Shaping a nanobody against nicotinamide-nucleotide amidase

The site on this Actinomycetes nicotinamide-nucleotide amidase mixes acidic side chains with nonpolar ones across helices, loops and a strand. That is an awkward combination, because covering nonpolar surface is generally favorable, while covering a carboxylate is costly unless hydrogen bonds replace the water it loses. All the structures and changes in binding described here were computed, not measured.

Target sequence: MSAVYRGGVVVYATDLKAELAGVPEDLLAAVGPVHPDTAAALATGVRMRLGADYGLATTGVAGPDPQAGVSAGTVYVAAAGARSVQVRKLQLNGDRETIRRASVQAVLELGAALVAEELD

Starting nanobody: QVQLVESGGGLVQAGGSLRLSCTASGRPLSDFSVAWFRQAPGKERDRVSAISQYGGLTWYHDSVKGRFTISRDNAKNTVYLQMNSLKPEDTAVYYCAAGKGFLPRRESEYDYWGQGTQVTVSS

Co-folded model of the target and the binder:
Amino acid sequence: MSAVYRGGVVVYATDLKAELAGVPEDLLAAVGPVHPDTAAALATGVRMRLGADYGLATTGVAGPDPQAGVSAGTVYVAAAGARSVQVRKLQLNGDRETIRRASVQAVLELGAALVAEELD
Amino acid sequence: QVQLVESGGGLVQAGGSLRLSCTASGRPLSDFSVAWFRQAPGKERDRVSAISQYGGLTWYHDSVKGRFTISRDNAKNTVYLQMNSLKPEDTAVYYCAAGKGFLPRRESEYDYWGQGTQVTVSS
């Protein structure tokens, strides 16, 4: 009955970031779905909502076209723990699937680094 | 650990301006929301302004709206409070504080604090 992974949510639509992941509405109105503050809020929100020790989030533009004034390949990855929230900006190349895979690898690396740092 | 050091306080005449700085060492300040608090003699410490990790959103207490501006420069690991049109009522020790999460409202939600810098506004 024990599980390391507590779950996840896919919140593609901007309004679902607020409803399901708890991203503050005024933040989304000010900076939109692709922003380092939004990524930090997503990671914090999923951590708190699922009762996990750590939360991970990605938000970005996989392309090929820009979205919300953000060029394709721009991705923010975030990891949240009990003591801090860290964000990393990525500028990725390639097709949509390549960008998605690189984003997953990057957020897992950030999460592992945060876990190591918080274990101190 | 994060160490915060405030600077830029001092004595200024009413109507004048000061710019406070809060510089962090140990960890990037971009890991945190940052707020300025102030404490006048005999009063509780109150939150004056706050800024999100990357500056996307700011908050101001009603008593300072339109006069104070918070900003951050994460490359310099520094947060600023530009204080214009200062009044004697703004006299206080000003503290910068760093906390996790999004714009925490309560003093207890800020984990790291500077030593404070005195701002005195004379008539």
């Amino acid at each position: 009955m024990s599980a390391v992974y507590r779950g996840g949510v896919v919140v593609y639509a901007t309004d679902l970031k607020a409803e399901l992941a708890g991203v503050p509405e005024d933040l989304l109105a000010a900076v939109g779905p692709v922003h380092p503050d939004t990524a930090a809020a997503l990671a914090t929100g999923v951590r708190m909502r699922l009762g996990a020790d750590y939360g991970l989030a990605t938000t970005g533009v996989a392309g090929p076209d820009p979205q919300a004034g953000v060029s394709a390949g721009t991705v923010y990855v975030a990891a949240a723990g009990a003591r801090s929230v860290q964000v990393r900006k990525l500028q990725l190349n390639g097709d949509r699937e390549t960008i998605r895979r690189a984003s997953v690898q990057a957020v897992l690396e950030l999460g592992a680094a945060l876990v190591a740092e918080e274990l101190d | 650990q994060v160490q915060l050091v405030e600077s830029g306080g001092g004595l200024v005449q009413a109507g004048g301006s000061l710019r406070l700085s809060c510089t962090a060492s140990g960890r990037p300040l971009s890991d945190f929301s940052v707020a300025w608090f102030r404490q006048a003699p005999g009063k509780e410490r109150d939150r004056v302004s706050a800024i999100s990790q990357y500056g996307g959103l700011t908050w101001y207490h009603d008593s300072v709206k339109g006069r104070f501006t918070i900003s951050r420069d994460n490359a310099k690991n520094t947060v600023y409070l530009q204080m214009n049109s200062l009044k004697p009522e703004d006299t206080a020790v000003y503290y910068c504080a760093a906390g996790k999460g999004f714009l925490p409202r309560r003093e207890s939600e800020y984990d790291y604090w500077g030593q404070g810098t005195q701002v005195t506004v004379s008539s």

Numbering runs sequentially along each chain, not by an antibody scheme. In the starting model, the binder's CDR2 hydrogen-bonded to target D37 through S52 and the backbones of Q53, Y54 and G56. Binder Y54 lay against target P36, D37 and V87, binder L57 against target D26 and L27, and binder F102, in CDR3, against target P24 and L27. Each step made swaps in the best binder so far, which I call the reference.

Step 1 combined D31N and G56R and gave a large predicted loss. Binder D31, in CDR1, had only grazed target V85 and Q86, whereas the G56 backbone had bonded to target D37. The variant could not be placed reliably on the target. Crowding by the arginine was a plausible cause, though the swaps were not separated.

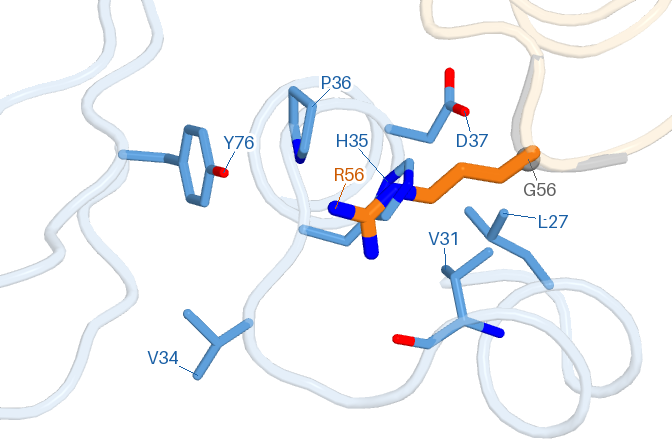
G56R laid onto the reference pose near target H35, P36 and D37, with the old side chain gray, the new one orange and target residues blue. In every panel, a dashed line is a polar contact in that particular model; a bond that most other predictions lack is treated as absent in the text.

Step 2 paired G56R with F102I, and predicted binding was again greatly reduced. Besides altering the glycine next to target D37, it replaced the ring resting on target P24 and L27 with a smaller, branched side chain. No dependable model of the complex emerged, and either swap could have been responsible.

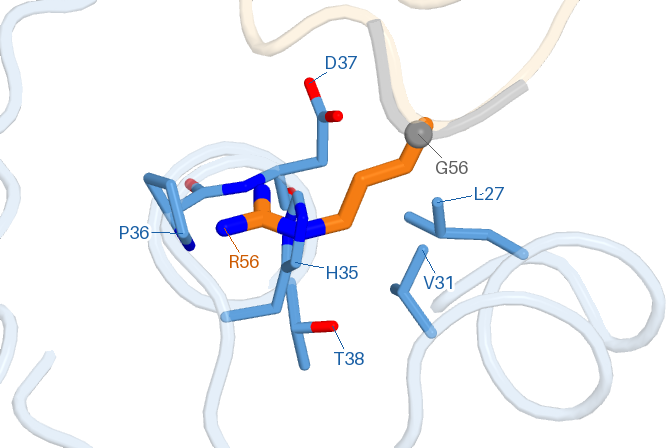
G56R overlaid on the reference pose, beside target V31, P36 and D37.

Step 3, with Q53Y, L57F and F102K, was predicted to bind far more weakly. Binder Q53 had bonded to target D37 and the backbone of V85, while binder L57 and F102 had both covered target L27. The new contacts were uncertain, but extra bulk in CDR2 and a charge facing a nonpolar patch could both have hurt.

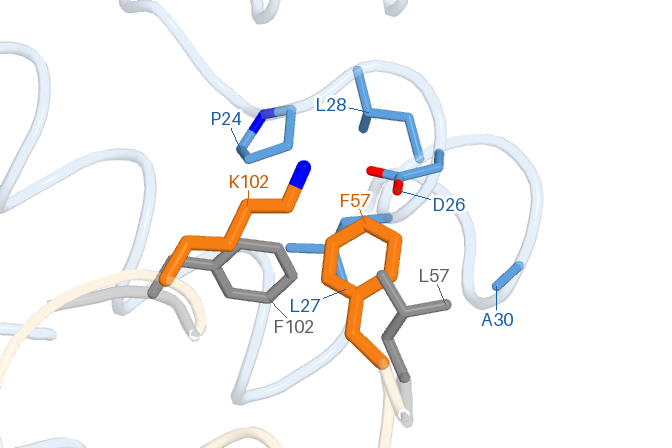
L57F and F102K placed on the reference pose, near target P24, D26 and L27.

Step 4 tried Y54R and F102G, for another large predicted loss. These removed the ring on target P36 and V87 along with the ring on target P24 and L27, leaving no clear binding mode. Presumably a flexible cation and a bare backbone could not replace that nonpolar packing.

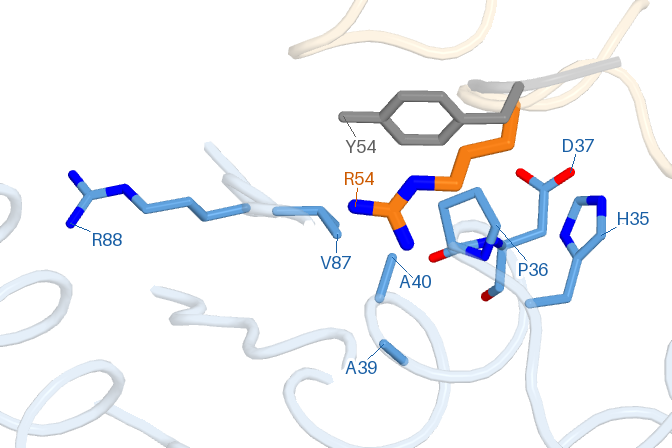
Y54R superimposed on the reference pose, with target P36, D37, A40 and V87.

Step 5 introduced G56D and F102S, and predicted binding fell steeply. In the old arrangement, the aspartate would have sat beside the like-charged target D37, and serine would have covered little of target P24 and L27. Both explanations were inferences, since the variant's own position was unresolved.

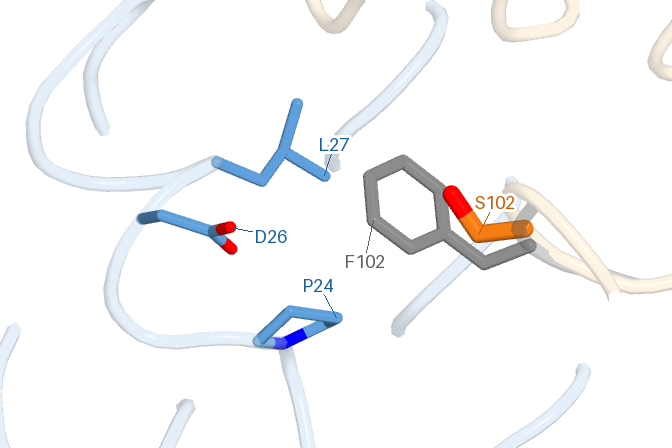
F102S set onto the reference pose, facing target P24, D26 and L27.

Step 6 made D31F, F32E and L57N, with a large predicted loss. The two CDR1 residues had only brushed the target, near V85 and R83 respectively, whereas binder L57 had leaned on target D26 and L27. Polar asparagine may have suited that leucine poorly, but there was no trustworthy complex from which to apportion blame.

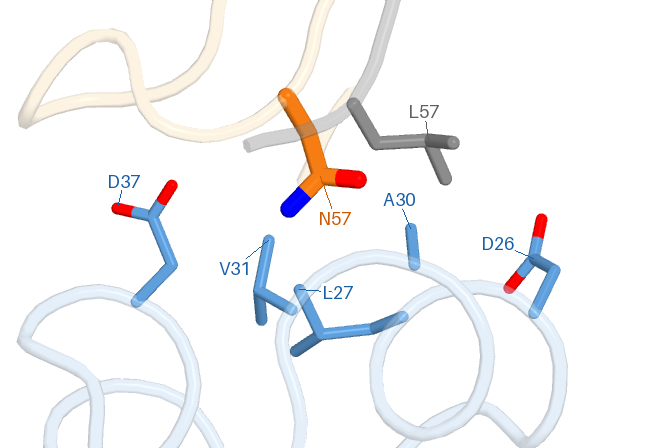
L57N beside target D26, L27 and A30.

Step 7, carrying Y54F and L57V, was predicted to bind more tightly and became the reference. Binder F54 kept the packing on target P36, D37 and V87 and the backbone bond to D37, so the tyrosine hydroxyl appeared dispensable. The shorter V57 still touched target L27 but no longer D26, which binder F102 now reached. The loops may have fitted together better around that helix, although neither swap could be credited alone.

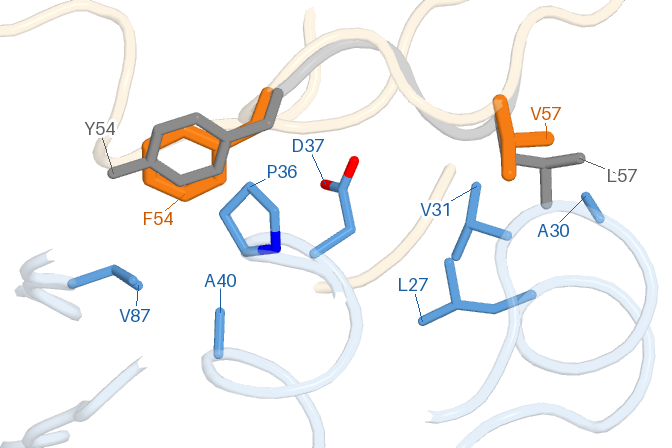
Y54F and L57V with target L27, P36, D37 and V87.

Step 8 tested F54L alone, and predicted binding was sharply reduced. The phenylalanine had spanned target P36, D37 and V87, and with leucine the binder had no convincing placement. Leucine is also hydrophobic, so the size or flat face of the ring probably mattered. Aromatic rings often stack well against proline.

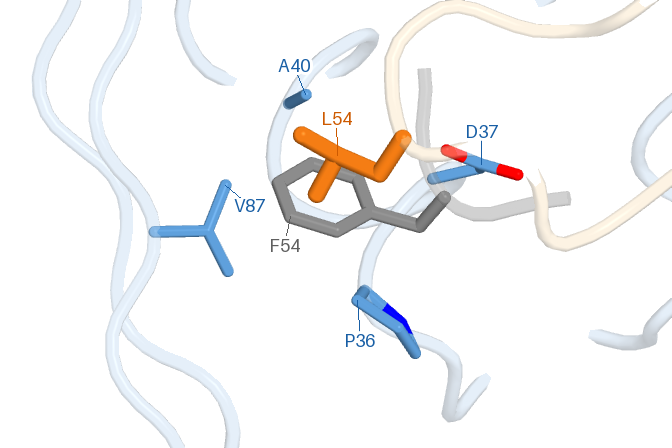
F54L next to target P36, D37, A40 and V87.

Step 9 brought in R27W, S52K and F102R and produced a large predicted loss. Binder R27, in CDR1, had bonded to the backbone of target R83, S52 had bonded to target D37, and F102 had covered target P24, D26 and L27. With all these regions disturbed at once and the new geometry undetermined, no single cause stood out.

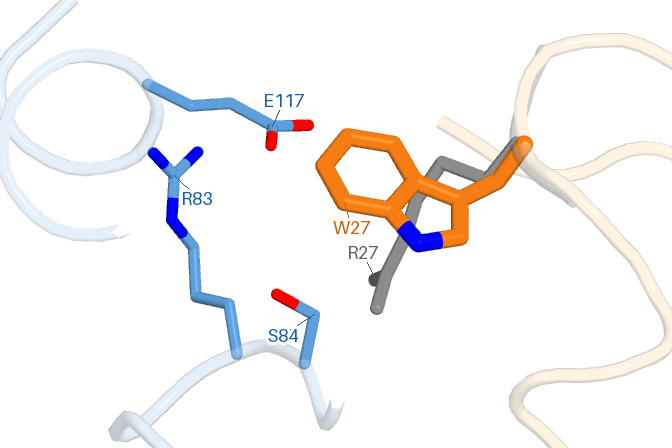
R27W laid over the reference pose, near target R83, S84 and E117.

Step 10, the single swap F54I, was predicted to bind more weakly, though the loss was less severe than with leucine. No reliable contacts replaced those of the ring on target P36, D37 and V87. This supported the inference that the position favored an aromatic side chain over an aliphatic one.

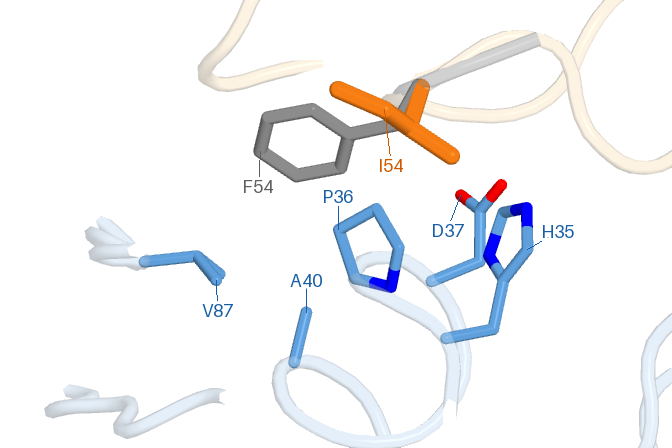
F54I overlaid on the reference pose, beside target P36, D37 and V87.

Step 11 made only G56Y, and the predicted loss was large. The glycine backbone had bonded to target D37, and the variant had no well-defined complex. A bulky residue here was therefore damaging by itself in the predictions, perhaps because it blocked the loop's close approach or distorted its turn.

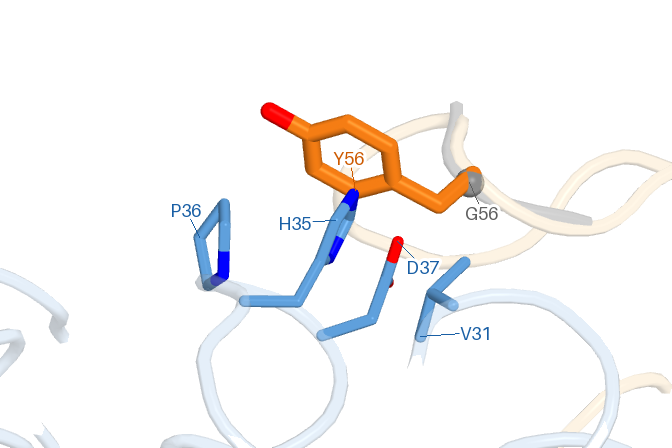
G56Y placed on the reference pose, near target V31, H35, P36 and D37.

Step 12 joined R27W to G55R, and predicted binding was much reduced. Binder R27 had bonded to the target R83 backbone, while G55 had only skimmed target D37. The new contacts could not be established. Glycine can shape a turn while touching little, so either swap might have mattered.

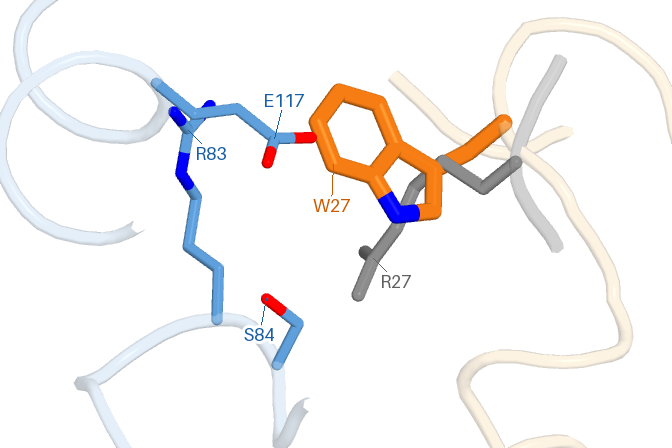
R27W with target R83, S84 and E117.

Step 13 combined G56A, V57T and F102H, and predicted binding was essentially unchanged, so the reference stayed. The binder, however, sat differently. Its A56 now lay on target P36, D37 and V87, the patch F54 had occupied. T57 bonded to target D37, where valine had touched target L27, and H102 rested on target V31 and D37. The tie thus described another arrangement and did not show that these swaps suited the original one.

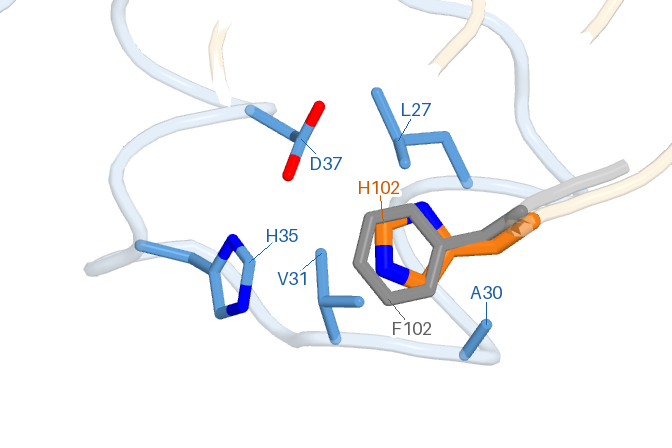
F102H with the old binder laid onto the new pose, near target V31, H35 and D37.

Step 14 was F102Y alone, a predicted gain that became the reference. The ring still covered target P24, D26 and L27, and the residue now also hydrogen-bonded to D26. Tyrosine seemed well matched to this mixed patch, offering a ring to the nonpolar residues and a hydroxyl to the acid. Contacts shifted elsewhere too. Binder R27 traded its bond to the target R83 backbone for one to S84 and a salt bridge with E117. Binder Q53 regained its bond to the target V85 backbone, and K100 lost its bond to that of target A82. The gain belonged to the swap, but not necessarily to the D26 bond alone.

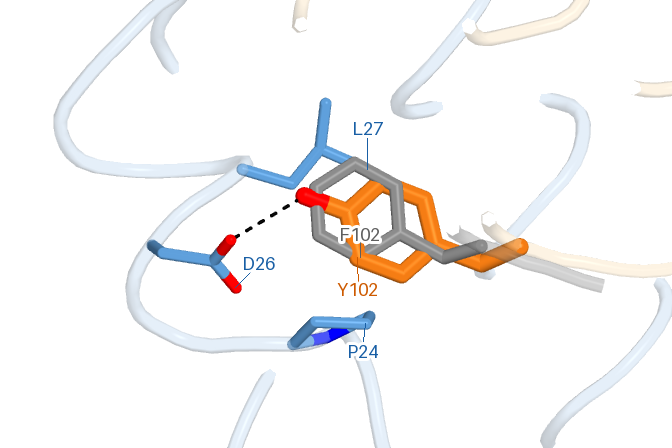
F102Y against target P24, D26 and L27.

Step 15 tried V57L, R106S and E109D and was predicted to bind far more weakly. The restored leucine reached target D26 as well as L27, and binder Y102 lost its bond to D26. Binder K100 also lost its packing on target V85 and its proximity to the like-charged target R47. Binder positions 106 and 109, in CDR3, had no stable target contact before or after. Leucine may have intruded on the tyrosine's site, but indirect effects on CDR3 were also possible.

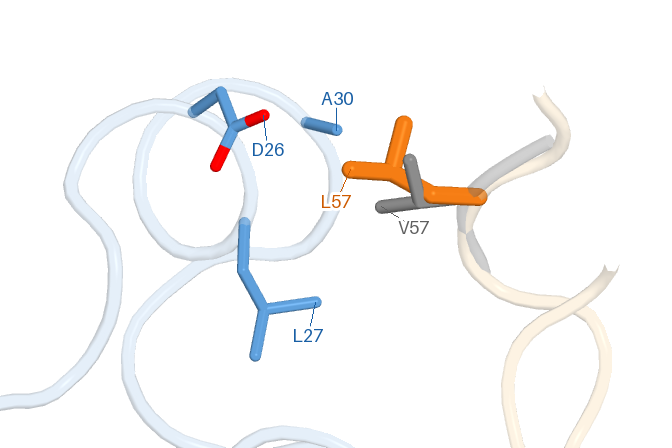
V57L beside target D26, L27 and A30.

Step 16 used L29I, V57L and R106S, again with a large predicted loss. Leucine once more extended onto target D26, and binder K100 exchanged packing on target V85 for a bond to the A82 backbone. Binder positions 29 and 106 made no lasting contact. This time the Y102 bond was not lost, so its loss could not explain both results. Suspicion fell on the shared V57L and R106S, neither of which was tested alone.

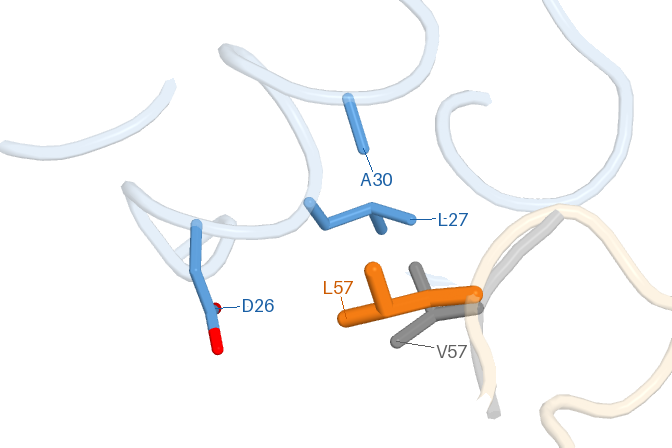
V57L and the neighboring target residues D26, L27 and A30.

Step 17 made L29I, L103P and E109D, and predicted binding was improved, so all three entered the reference. None of these residues, in CDR1 and CDR3, touched the target consistently before or after. Binder G55 gained a backbone bond to target D37 as Q53 lost its own, and binder R27 let go of target S84 and E117. These contacts did not explain the gain. Proline might have stiffened the loop next to Y102, but that was not isolated.

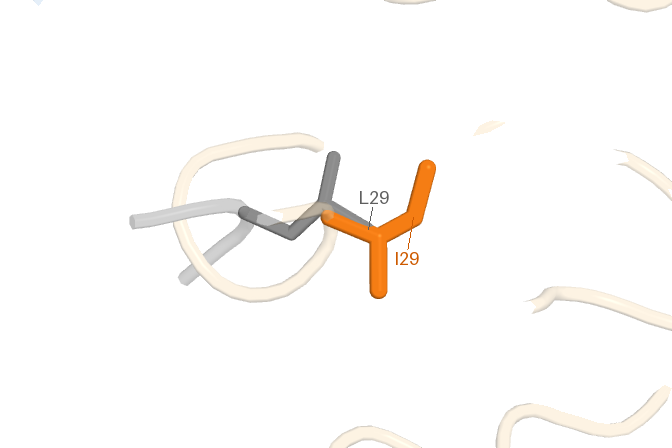
L29I, with no target residue near enough to be drawn.

Step 18 combined S52N, F54M and Y102G, giving a large predicted loss. It replaced the serine bonded to target D37, the ring on target P36 and V87, and the tyrosine on target P24, D26 and L27. No credible placement remained, probably because so much of the interface had been stripped away together.

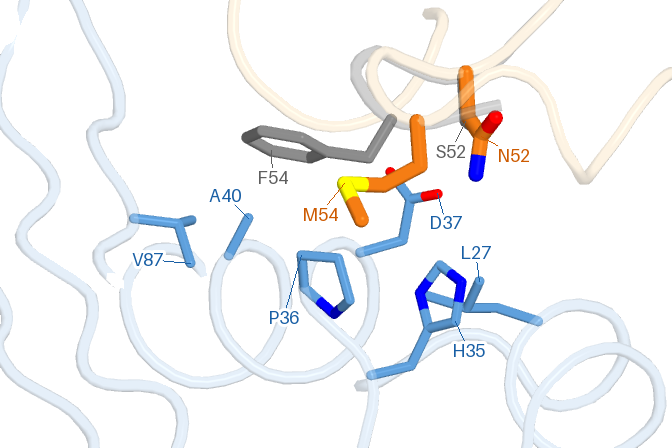
F54M and S52N superimposed on the reference pose, near target P36, D37 and V87.

The best design was the one from step 17, carrying L29I, Y54F, L57V, F102Y, L103P and E109D relative to the start. It was predicted to bind far more tightly than the starting nanobody, and its interface was modelled with confidence.

Final nanobody: QVQLVESGGGLVQAGGSLRLSCTASGRPISDFSVAWFRQAPGKERDRVSAISQFGGVTWYHDSVKGRFTISRDNAKNTVYLQMNSLKPEDTAVYYCAAGKGYPPRRESDYDYWGQGTQVTVSS

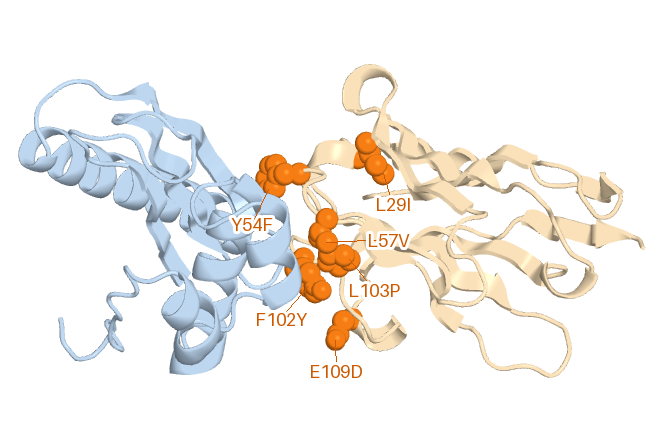
The whole final complex, with the target pale blue, the binder pale orange and the side chains that differ from the start as orange spheres.

Taken together, the predictions favored a compact CDR2 that surrounded target D37 with hydrogen bonds, from binder S52 and the backbones of F54, G55 and G56. They favored an aromatic ring at binder position 54, over target P36 and V87, and a tyrosine at 102, covering target P24 and L27 while bonding to D26. A small nonpolar valine at 57 appeared to suit target L27, although that evidence came only from combined swaps. At the edge of the final interface, binder Q53 bonded to the target V85 backbone, and binder K100 bonded to the target A82 backbone while lying along R83 and S84.

The clearest things to avoid, by these predictions, were bulk at binder position 56 and an aliphatic replacement at 54. Combinations that removed the ring at 102, or that restored leucine at 57 alongside R106S, also fared badly. The favored binder covered the nonpolar patches with rings and gave the neighboring aspartates neutral hydrogen-bond partners.